The binder covers a largely helical surface of a homeobox domain-containing protein from Rotaria magnacalcarata, where aromatic and other nonpolar side chains lie among acidic and basic ones. It is an 87-residue minibinder that meets this surface with its first and second helices. Every structure and binding outcome here comes from computation, not measurement.

The target's sequence: MDYYYTSCEFFTQCATVTLRVYLEITNVEKKLTDEQVQYLHEYYTMNQIPEPIEIDAIAKHWNIDDFDLSNWFFSRYMIDRAVEQRRFEAKRIAA

The starting binder, our first working design: MSEEDEERLLILAAILIVGDALENIFEKYREKLKETGNKELIYKFFSEGFKVFDEAANALENGDFETFKKAVFRVISLDDLEEIVEN

Predicted starting complex, target first:
């Protein structure tokens, strides 16, 4: 097994998935008003992993696809976990 | 690259691979779940996916590979719509 080739594949996969997840967030936000987007980000700050009943309430209130809303929260959480790992890597390099 | 730097890259990759697998599963069943009109099933699906992802990420960051392996098998379970419907 070529060790160098395997490492390059993982790095490429990370970049591809990160871009795709960011695009998923943006695609949902395009369907929302600026006020709704602001509400989601504020809500996320207080509750990163909302309960199903909370997702249902927001989706009903805004009359939006609850699948899109659920995916927004999941994708947002994925990005946060990825940013945290990148911060650890950047901190080690700088030190 | 140090061994610690390589480990961090692998942890990042593993976290993103698990998340990507879950998003692919969500999209695979999107239309079928919406056709059921069963919102409870949709929310159960996402709730389990969230839980699995969070457990996998935490397990990897803590070096708990047994918990991570169990999370991976739960991802495989989520790719079985009939099992989710039965519960």
């Amino acid at each position: 097994m070529d060790y160098y080739y395997t490492s390059c594949e993982f790095f490429t996969q990370c970049a591809t998935v990160t871009l795709r997840v960011y695009l998923e967030i943006t695609n949902v936000e395009k369907k929302l008003t600026d006020e709704q987007v602001q509400y989601l980000h504020e809500y996320y700050t207080m509750n990163q992993i909302p309960e199903p009943i909370e997702i249902d309430a927001i989706a009903k209130h805004w009359n939006i696809d609850d699948f899109d809303l659920s995916n927004w929260f999941f994708s947002r959480y994925m990005i946060d976990r990825a940013v945290e790992q990148r911060r650890f890597e950047a901190k080690r390099i700088a030190a | 690259m140090s061994e610690e730097d390589e480990e961090r890259l692998l942890i990042l990759a593993a976290i993103l691979i698990v998340g990507d697998a879950l998003e692919n599963i969500f999209e695979k069943y999107r239309e079928k779940l919406k056709e059921t009109g069963n919102k409870e099933l949709i929310y159960k699906f996402f709730s389990e996916g969230f839980k699995v992802f969070d457990e996998a990420a935490n397990a990897l960051e803590n070096g708990d590979f047994e918990t991570f392996k169990k999370a991976v098998f739960r991802v495989i379970s989520l790719d079985d719509l009939e099992e989710i419907v039965e519960n």

The first candidate puts lysine in place of Leu10, which sits on the binder's first helix against the target's Phe10. How does it fare against the working design? It is predicted to fare better, and lysine is carried forward. Lys10 still rests on that ring, plausibly using its hydrocarbon stem while its charged tip stays in water. The contacts alone do not explain the gain.

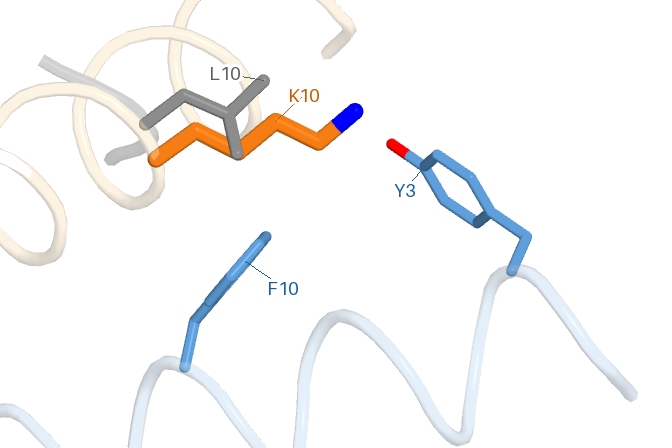
Lysine in place of Leu10 near the target's Tyr3 and Phe10, with the old side chain gray, the new one orange and target residues blue. In every panel, a dashed line is a polar contact in that particular model; some don't hold up in repeat predictions, and the text doesn't count them.

The binder's Glu6 hydrogen-bonds to the target's Ser7, and Phe50, on the second helix, lies against the target's Ile49, Phe73, Phe74 and Tyr77. Do tyrosine in place of Glu6 and glutamine in place of Phe50 weaken binding? Yes, the prediction is that they do. Tyr6 finds new contacts near the target's N-terminus, but Gln50 loses the target's Phe73 and Phe74. A polar amide probably suits this aromatic patch poorly, though the replacements are not tested separately.

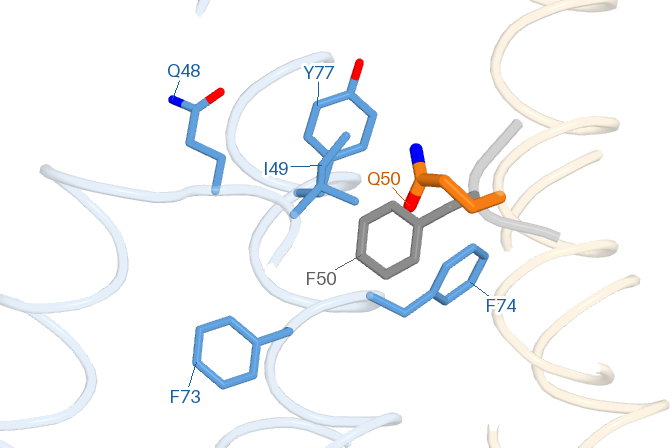
Glutamine in place of Phe50, with the target's Ile49, Phe73, Phe74 and Tyr77.

The binder's last residue, Asn87, has no lasting contact with the target. What happens to affinity with glutamine in its place? Predicted affinity holds steady, and asparagine stays. Glutamine also stays clear of the target, so its extra length presumably has nothing to act on.

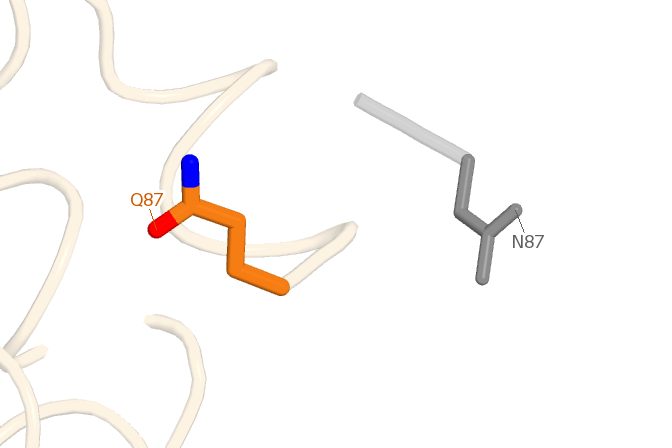
Glutamine in place of Asn87, with the old binder laid onto the new pose and no target residue near enough to draw.

On the binder's second helix, Asp54 leans on and hydrogen-bonds to the target's Tyr77 and forms a salt bridge with its Arg81. Is glycine in place of Asp54 affinity-enhancing, affinity-reducing or neutral? It is affinity-reducing in the model and is dropped. Glycine only grazes those partners. Losing both polar links is the likely cost, and glycine may also loosen the helix.

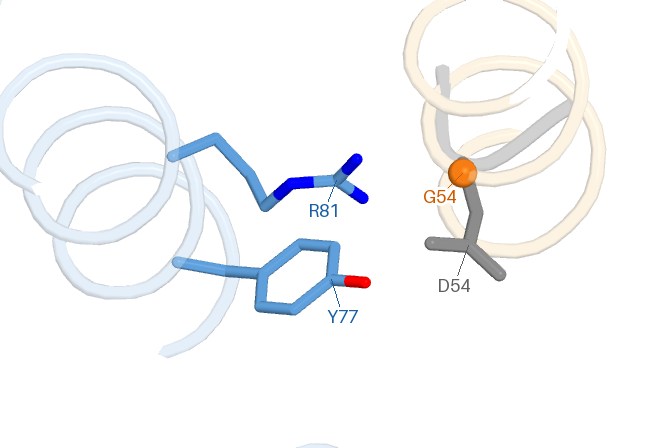
Glycine in place of Asp54, with the target's Tyr77 and Arg81.

The binder's Glu23 touches the target's Phe74, hydrogen-bonds to Ser75 and sits near the like-charged Glu24. The binder's Phe53 contacts the target's Phe74, Tyr77, Met78 and Arg81. Do leucine in place of Glu23 and glutamine in place of Phe53 help, hurt or make no difference? Together they hurt predicted binding. Leu23 lies against the target's Asn71 and Phe74 without the hydrogen bond, and Gln53 keeps only Phe74. Reduced nonpolar cover at position 53 is a plausible cause, but either replacement could contribute.

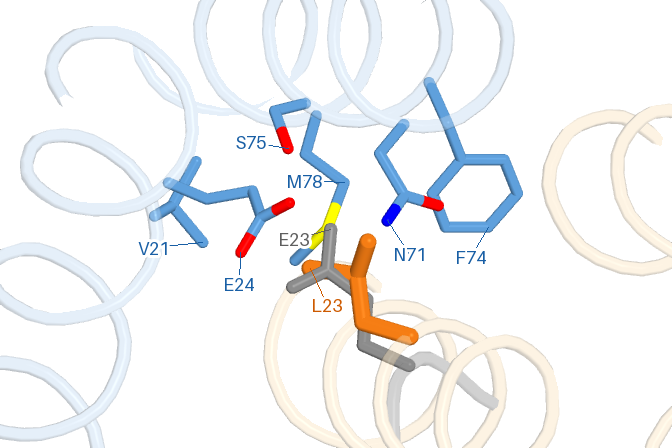
Leucine in place of Glu23, with the target's Glu24, Asn71, Phe74, Ser75 and Met78.

Glu27, on the binder's first helix, has no persistent target partner. How does a candidate with aspartate in its place fare? About equally in the prediction, so the working design stands. Asp27 comes near the target's Glu24, but the like charges apparently cost little, perhaps because water screens them.

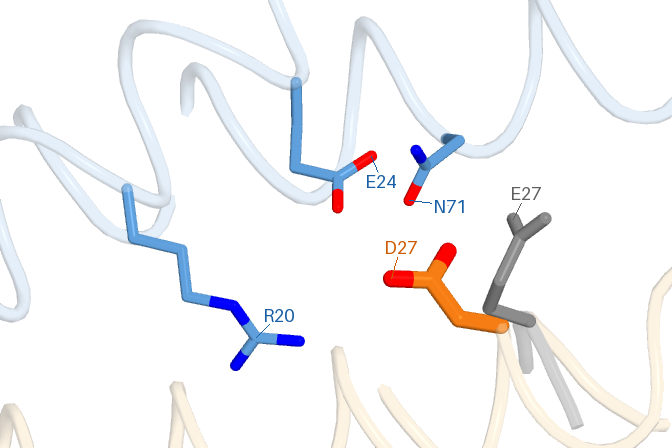
Aspartate in place of Glu27, with the target's Arg20, Glu24 and Asn71.

The binder's Phe50 and Phe53 both lie against the target's Phe74 and Tyr77. Do tyrosine in place of Phe50 and leucine in place of Phe53 weaken binding? No, they are predicted to strengthen it, and both join the working design. Tyr50 gives up the target's Phe73 but keeps Ile49, Phe74 and Tyr77, and adds a hydrogen bond to the backbone of Phe74. Leu53 keeps the target's Phe74, Tyr77 and Met78. Compared with the earlier glutamines, these side chains preserve more nonpolar contact, which may let the new bond pay off. Neither can be credited alone.

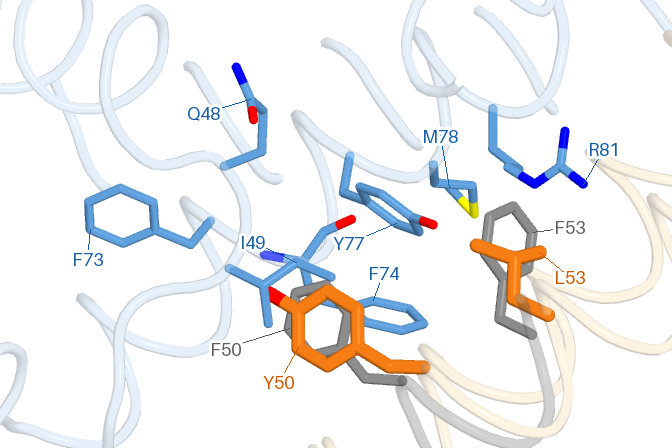
Tyrosine in place of Phe50 and leucine in place of Phe53, with the target's Ile49, Phe73, Phe74, Tyr77 and Met78.

Gly49, on the binder's second helix, just brushes the target's Phe74. What happens to affinity with valine in its place? Predicted affinity falls sharply, and glycine stays. The candidate yields no reliable bound arrangement, so any explanation is tentative. A branched side chain may simply not fit beside the target's ring or between the binder's helices.

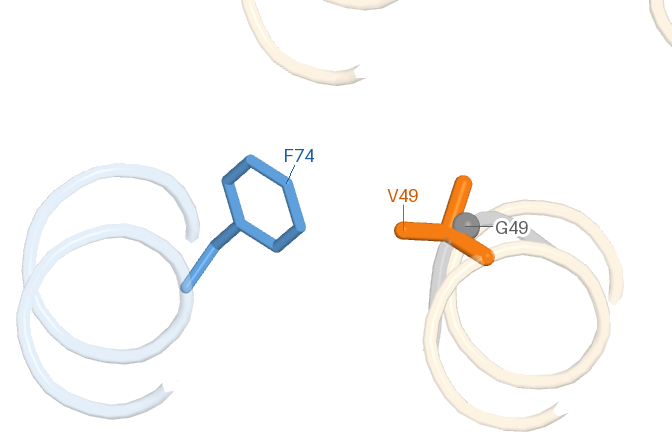
Valine in place of Gly49, with the target's Phe74.

The binder's Tyr43 rests on the target's Pro52 and Ile55 and hydrogen-bonds to Asp66, while the binder's Asp54 holds the target's Tyr77 and Arg81. How would you classify methionine in place of Tyr43 together with glutamate in place of Asp54? The pair is computed to be strongly affinity-reducing. Glu54 keeps aspartate's interactions, whereas Met43 touches the same neighbors but loses the hydrogen bond. That points toward position 43, although the longer glutamate could also strain the fit.

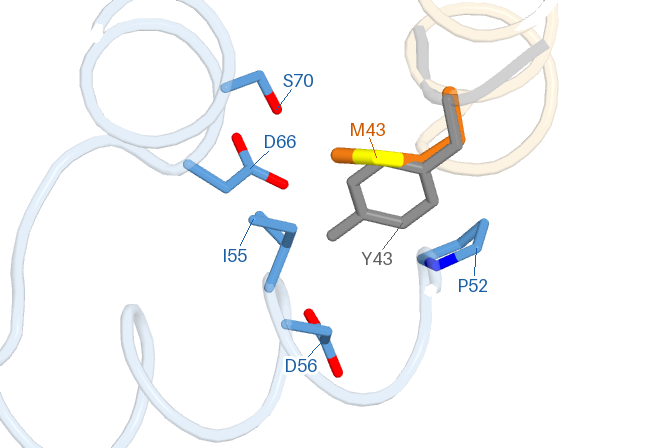
Methionine in place of Tyr43, with the target's Pro52, Ile55, Asp56 and Asp66.

Leu16, on the binder's first helix, nestles against the target's Val17, Met78 and Ala82. Does isoleucine in its place help, hurt or make no difference? It hurts in the prediction, so leucine remains. Ile16 keeps the target's Val17 and Ala82 but no longer reaches Met78. The two side chains are isomers, which suggests that shape matters here: isoleucine branches closer to the backbone.

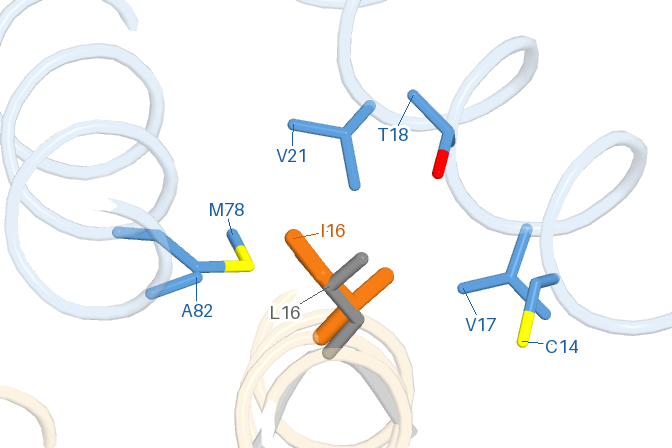
Isoleucine in place of Leu16, with the target's Val17, Met78 and Ala82.

Glu61, on the binder's second helix, forms a salt bridge with the target's Arg81. How does a candidate with lysine in its place fare? It is modelled to fare about equally and is not adopted. Lys61 faces a like charge in the target's Arg81, but pairs with its Glu84 and touches Phe88. The new partners may offset the lost one.

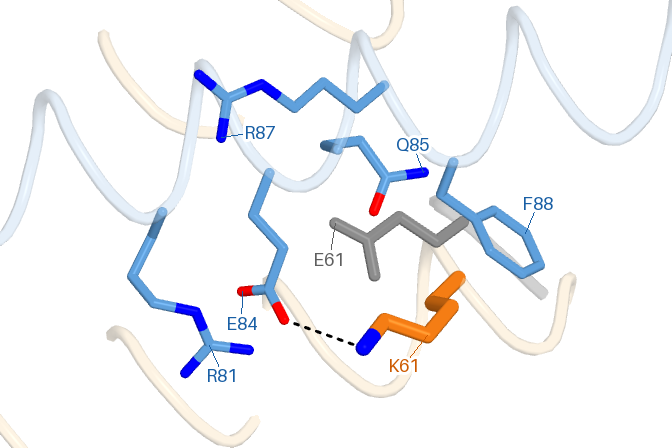
Lysine in place of Glu61, with the target's Arg81, Glu84 and Phe88.

The binder's Tyr43 spans the target's Pro52, Ile55 and Asp66, and the binder's Ala57 touches the target's Arg81. Do asparagine in place of Tyr43 and glutamate in place of Ala57 weaken binding? Yes, weaker binding is expected. Glu57 gains a salt bridge to the target's Arg81 and a hydrogen bond to Gln85, but the short Asn43 reaches only Pro52. The loss of tyrosine's contacts may outweigh those gains.

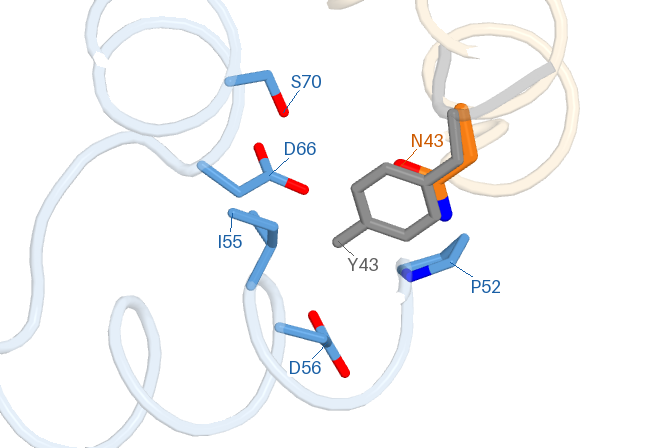
Asparagine in place of Tyr43, with the target's Pro52, Ile55 and Asp66.

Asp20, on the binder's first helix, forms a salt bridge with the target's Arg20. What happens to affinity with valine in its place? Predicted affinity rises, and valine enters the working design. Val20 sits against the target's Val17 and Arg20, and the binder's Arg8 and Ile11 pick up contacts with the target's Gln85. This partly nonpolar spot seems to reward a hydrophobic side chain more than a charge pair, perhaps because aspartate is costly to strip of water.

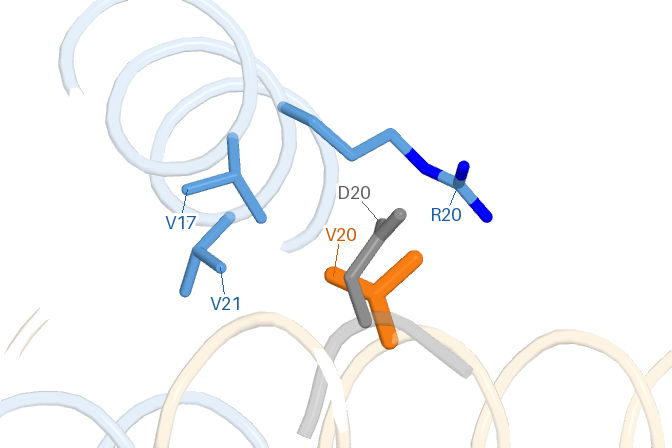
Valine in place of Asp20, with the target's Val17, Arg20 and Val21.

The binder's Glu23 now touches the target's Phe74 and Met78 and hydrogen-bonds to Ser75, still close to Glu24. Is leucine in place of Glu23, on its own, affinity-enhancing, affinity-reducing or neutral? It is neutral in the prediction, and glutamate stays. Leucine keeps the nonpolar contacts and sheds both the hydrogen bond and the charge repulsion, which may cancel. This casts suspicion on Gln53 in the earlier pairing, though the working design has changed since then.

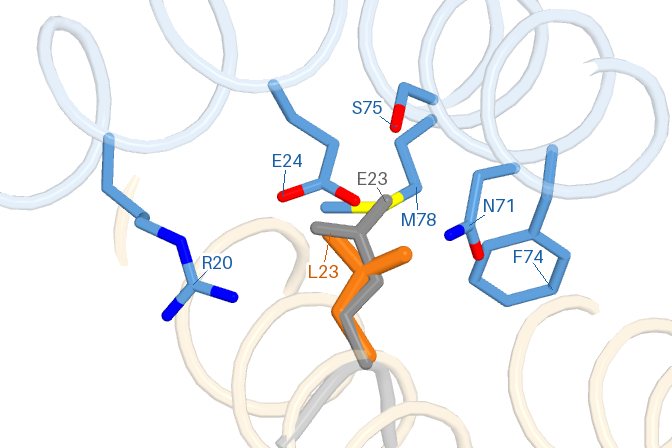
Leucine in place of Glu23, with the target's Glu24, Phe74, Ser75 and Met78.

The binder's Tyr43 still meets the target's Pro52, Ile55 and Asp66, and the binder's Glu61 pairs with the target's Arg81. Do glutamate in place of Tyr43 and aspartate in place of Glu61 help, hurt or make no difference? They are predicted to hurt badly. Asp61 preserves the salt bridge, while Glu43 keeps only the target's Pro52 and brings negative charge toward its Asp56 and Asp66. Position 43 is again the likelier culprit, though it is not changed alone.

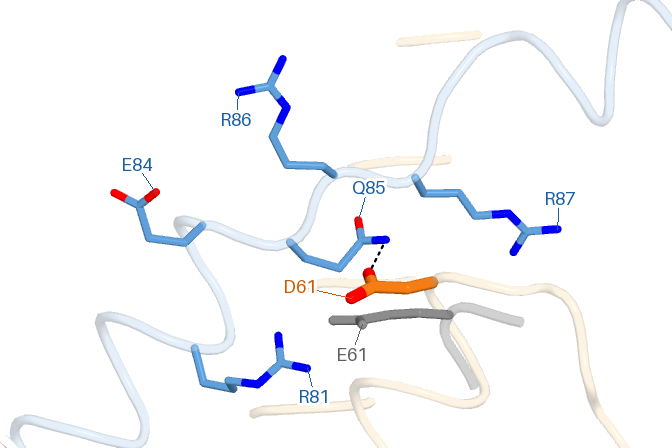
Aspartate in place of Glu61, with the target's Arg81, Glu84 and Gln85.

The binder's Leu9 only skims the target's Phe10 and Cys14, and the binder's Glu61 has its salt bridge to the target's Arg81. How do isoleucine in place of Leu9 and tyrosine in place of Glu61 fare? About equally, by prediction, so neither is kept. Ile9 settles on the target's Cys14. Tyr61 hydrogen-bonds to the target's backbone at Arg81 and Ala82 and lies along Gln85 and Arg86. These gains may balance the loss of the salt bridge and of contacts made by the binder's Arg8 and Ile11.

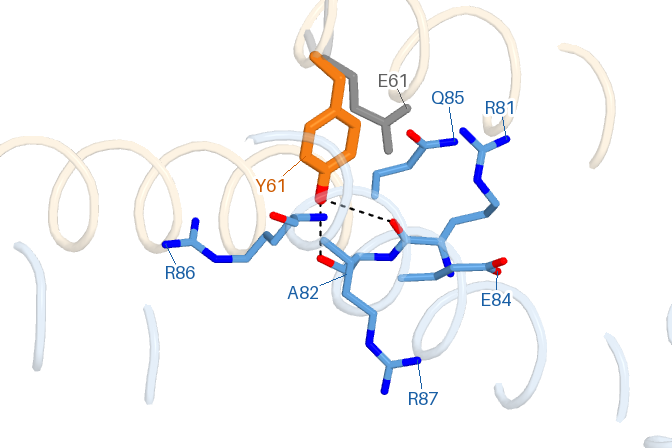
Tyrosine in place of Glu61, with the target's Arg81, Ala82, Gln85 and Arg86.

The binder's Glu7 makes only glancing contact with the target's Arg87, and the binder's Leu60 has no regular target partner. Do threonine in place of Glu7 and aspartate in place of Leu60 weaken binding? Yes, predicted binding is far weaker. Neither new residue holds on to the target, and the binder's Arg8 and Ile11 lose their contacts with the target's Gln85. Direct contacts explain little here. If Leu60 supports the binder's core, a charge there could disturb the fold.

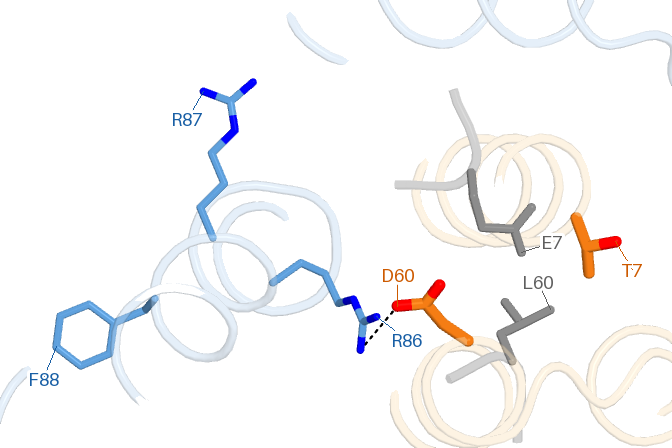
Aspartate in place of Leu60 and threonine in place of Glu7, with the target's Arg86, Arg87 and Phe88.

The best design overall is the candidate that adds Val20 to the earlier Lys10, Tyr50 and Leu53. It is predicted to bind far better than the starting binder, and its interface is modelled with confidence.

Its sequence: MSEEDEERLKILAAILIVGVALENIFEKYREKLKETGNKELIYKFFSEGYKVLDEAANALENGDFETFKKAVFRVISLDDLEEIVEN

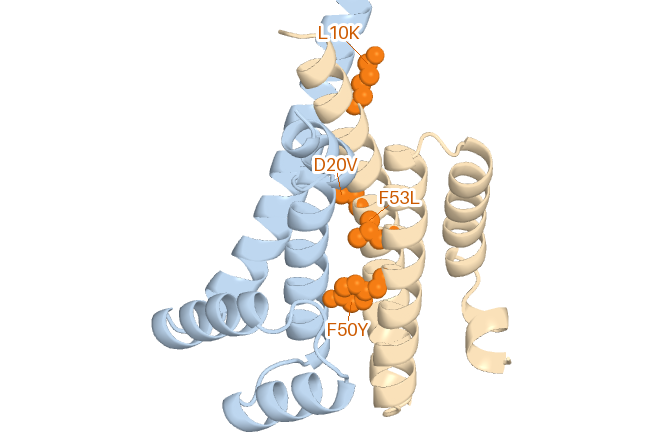
The whole final complex, with the target pale blue, the binder pale orange and side chains that differ from the start as orange spheres.

The predictions favor a binder that covers the target's Phe74, Tyr77 and Met78 with aromatic or aliphatic side chains, here Tyr50 and Leu53, with Tyr50 also bonding to the target's backbone. They favor glycine at binder position 49, and leucine at 16 and valine at 20 around the target's Val17. Lysine is preferred to leucine at binder position 10, beside the target's Phe10.

Polar contacts appear to matter most at the binder's Tyr43, which combines a ring against the target's Pro52 and Ile55 with a hydrogen bond to Asp66, and at the binder's Asp54, which engages the target's Tyr77 and Arg81. Binder positions 23, 27, 61 and 87 look more forgiving. The predictions argue against valine at 49, isoleucine at 16 and glycine at 54. On the less certain evidence of paired replacements, they also argue against giving up Tyr43, placing glutamine at 50 or 53, and putting a charge at 60.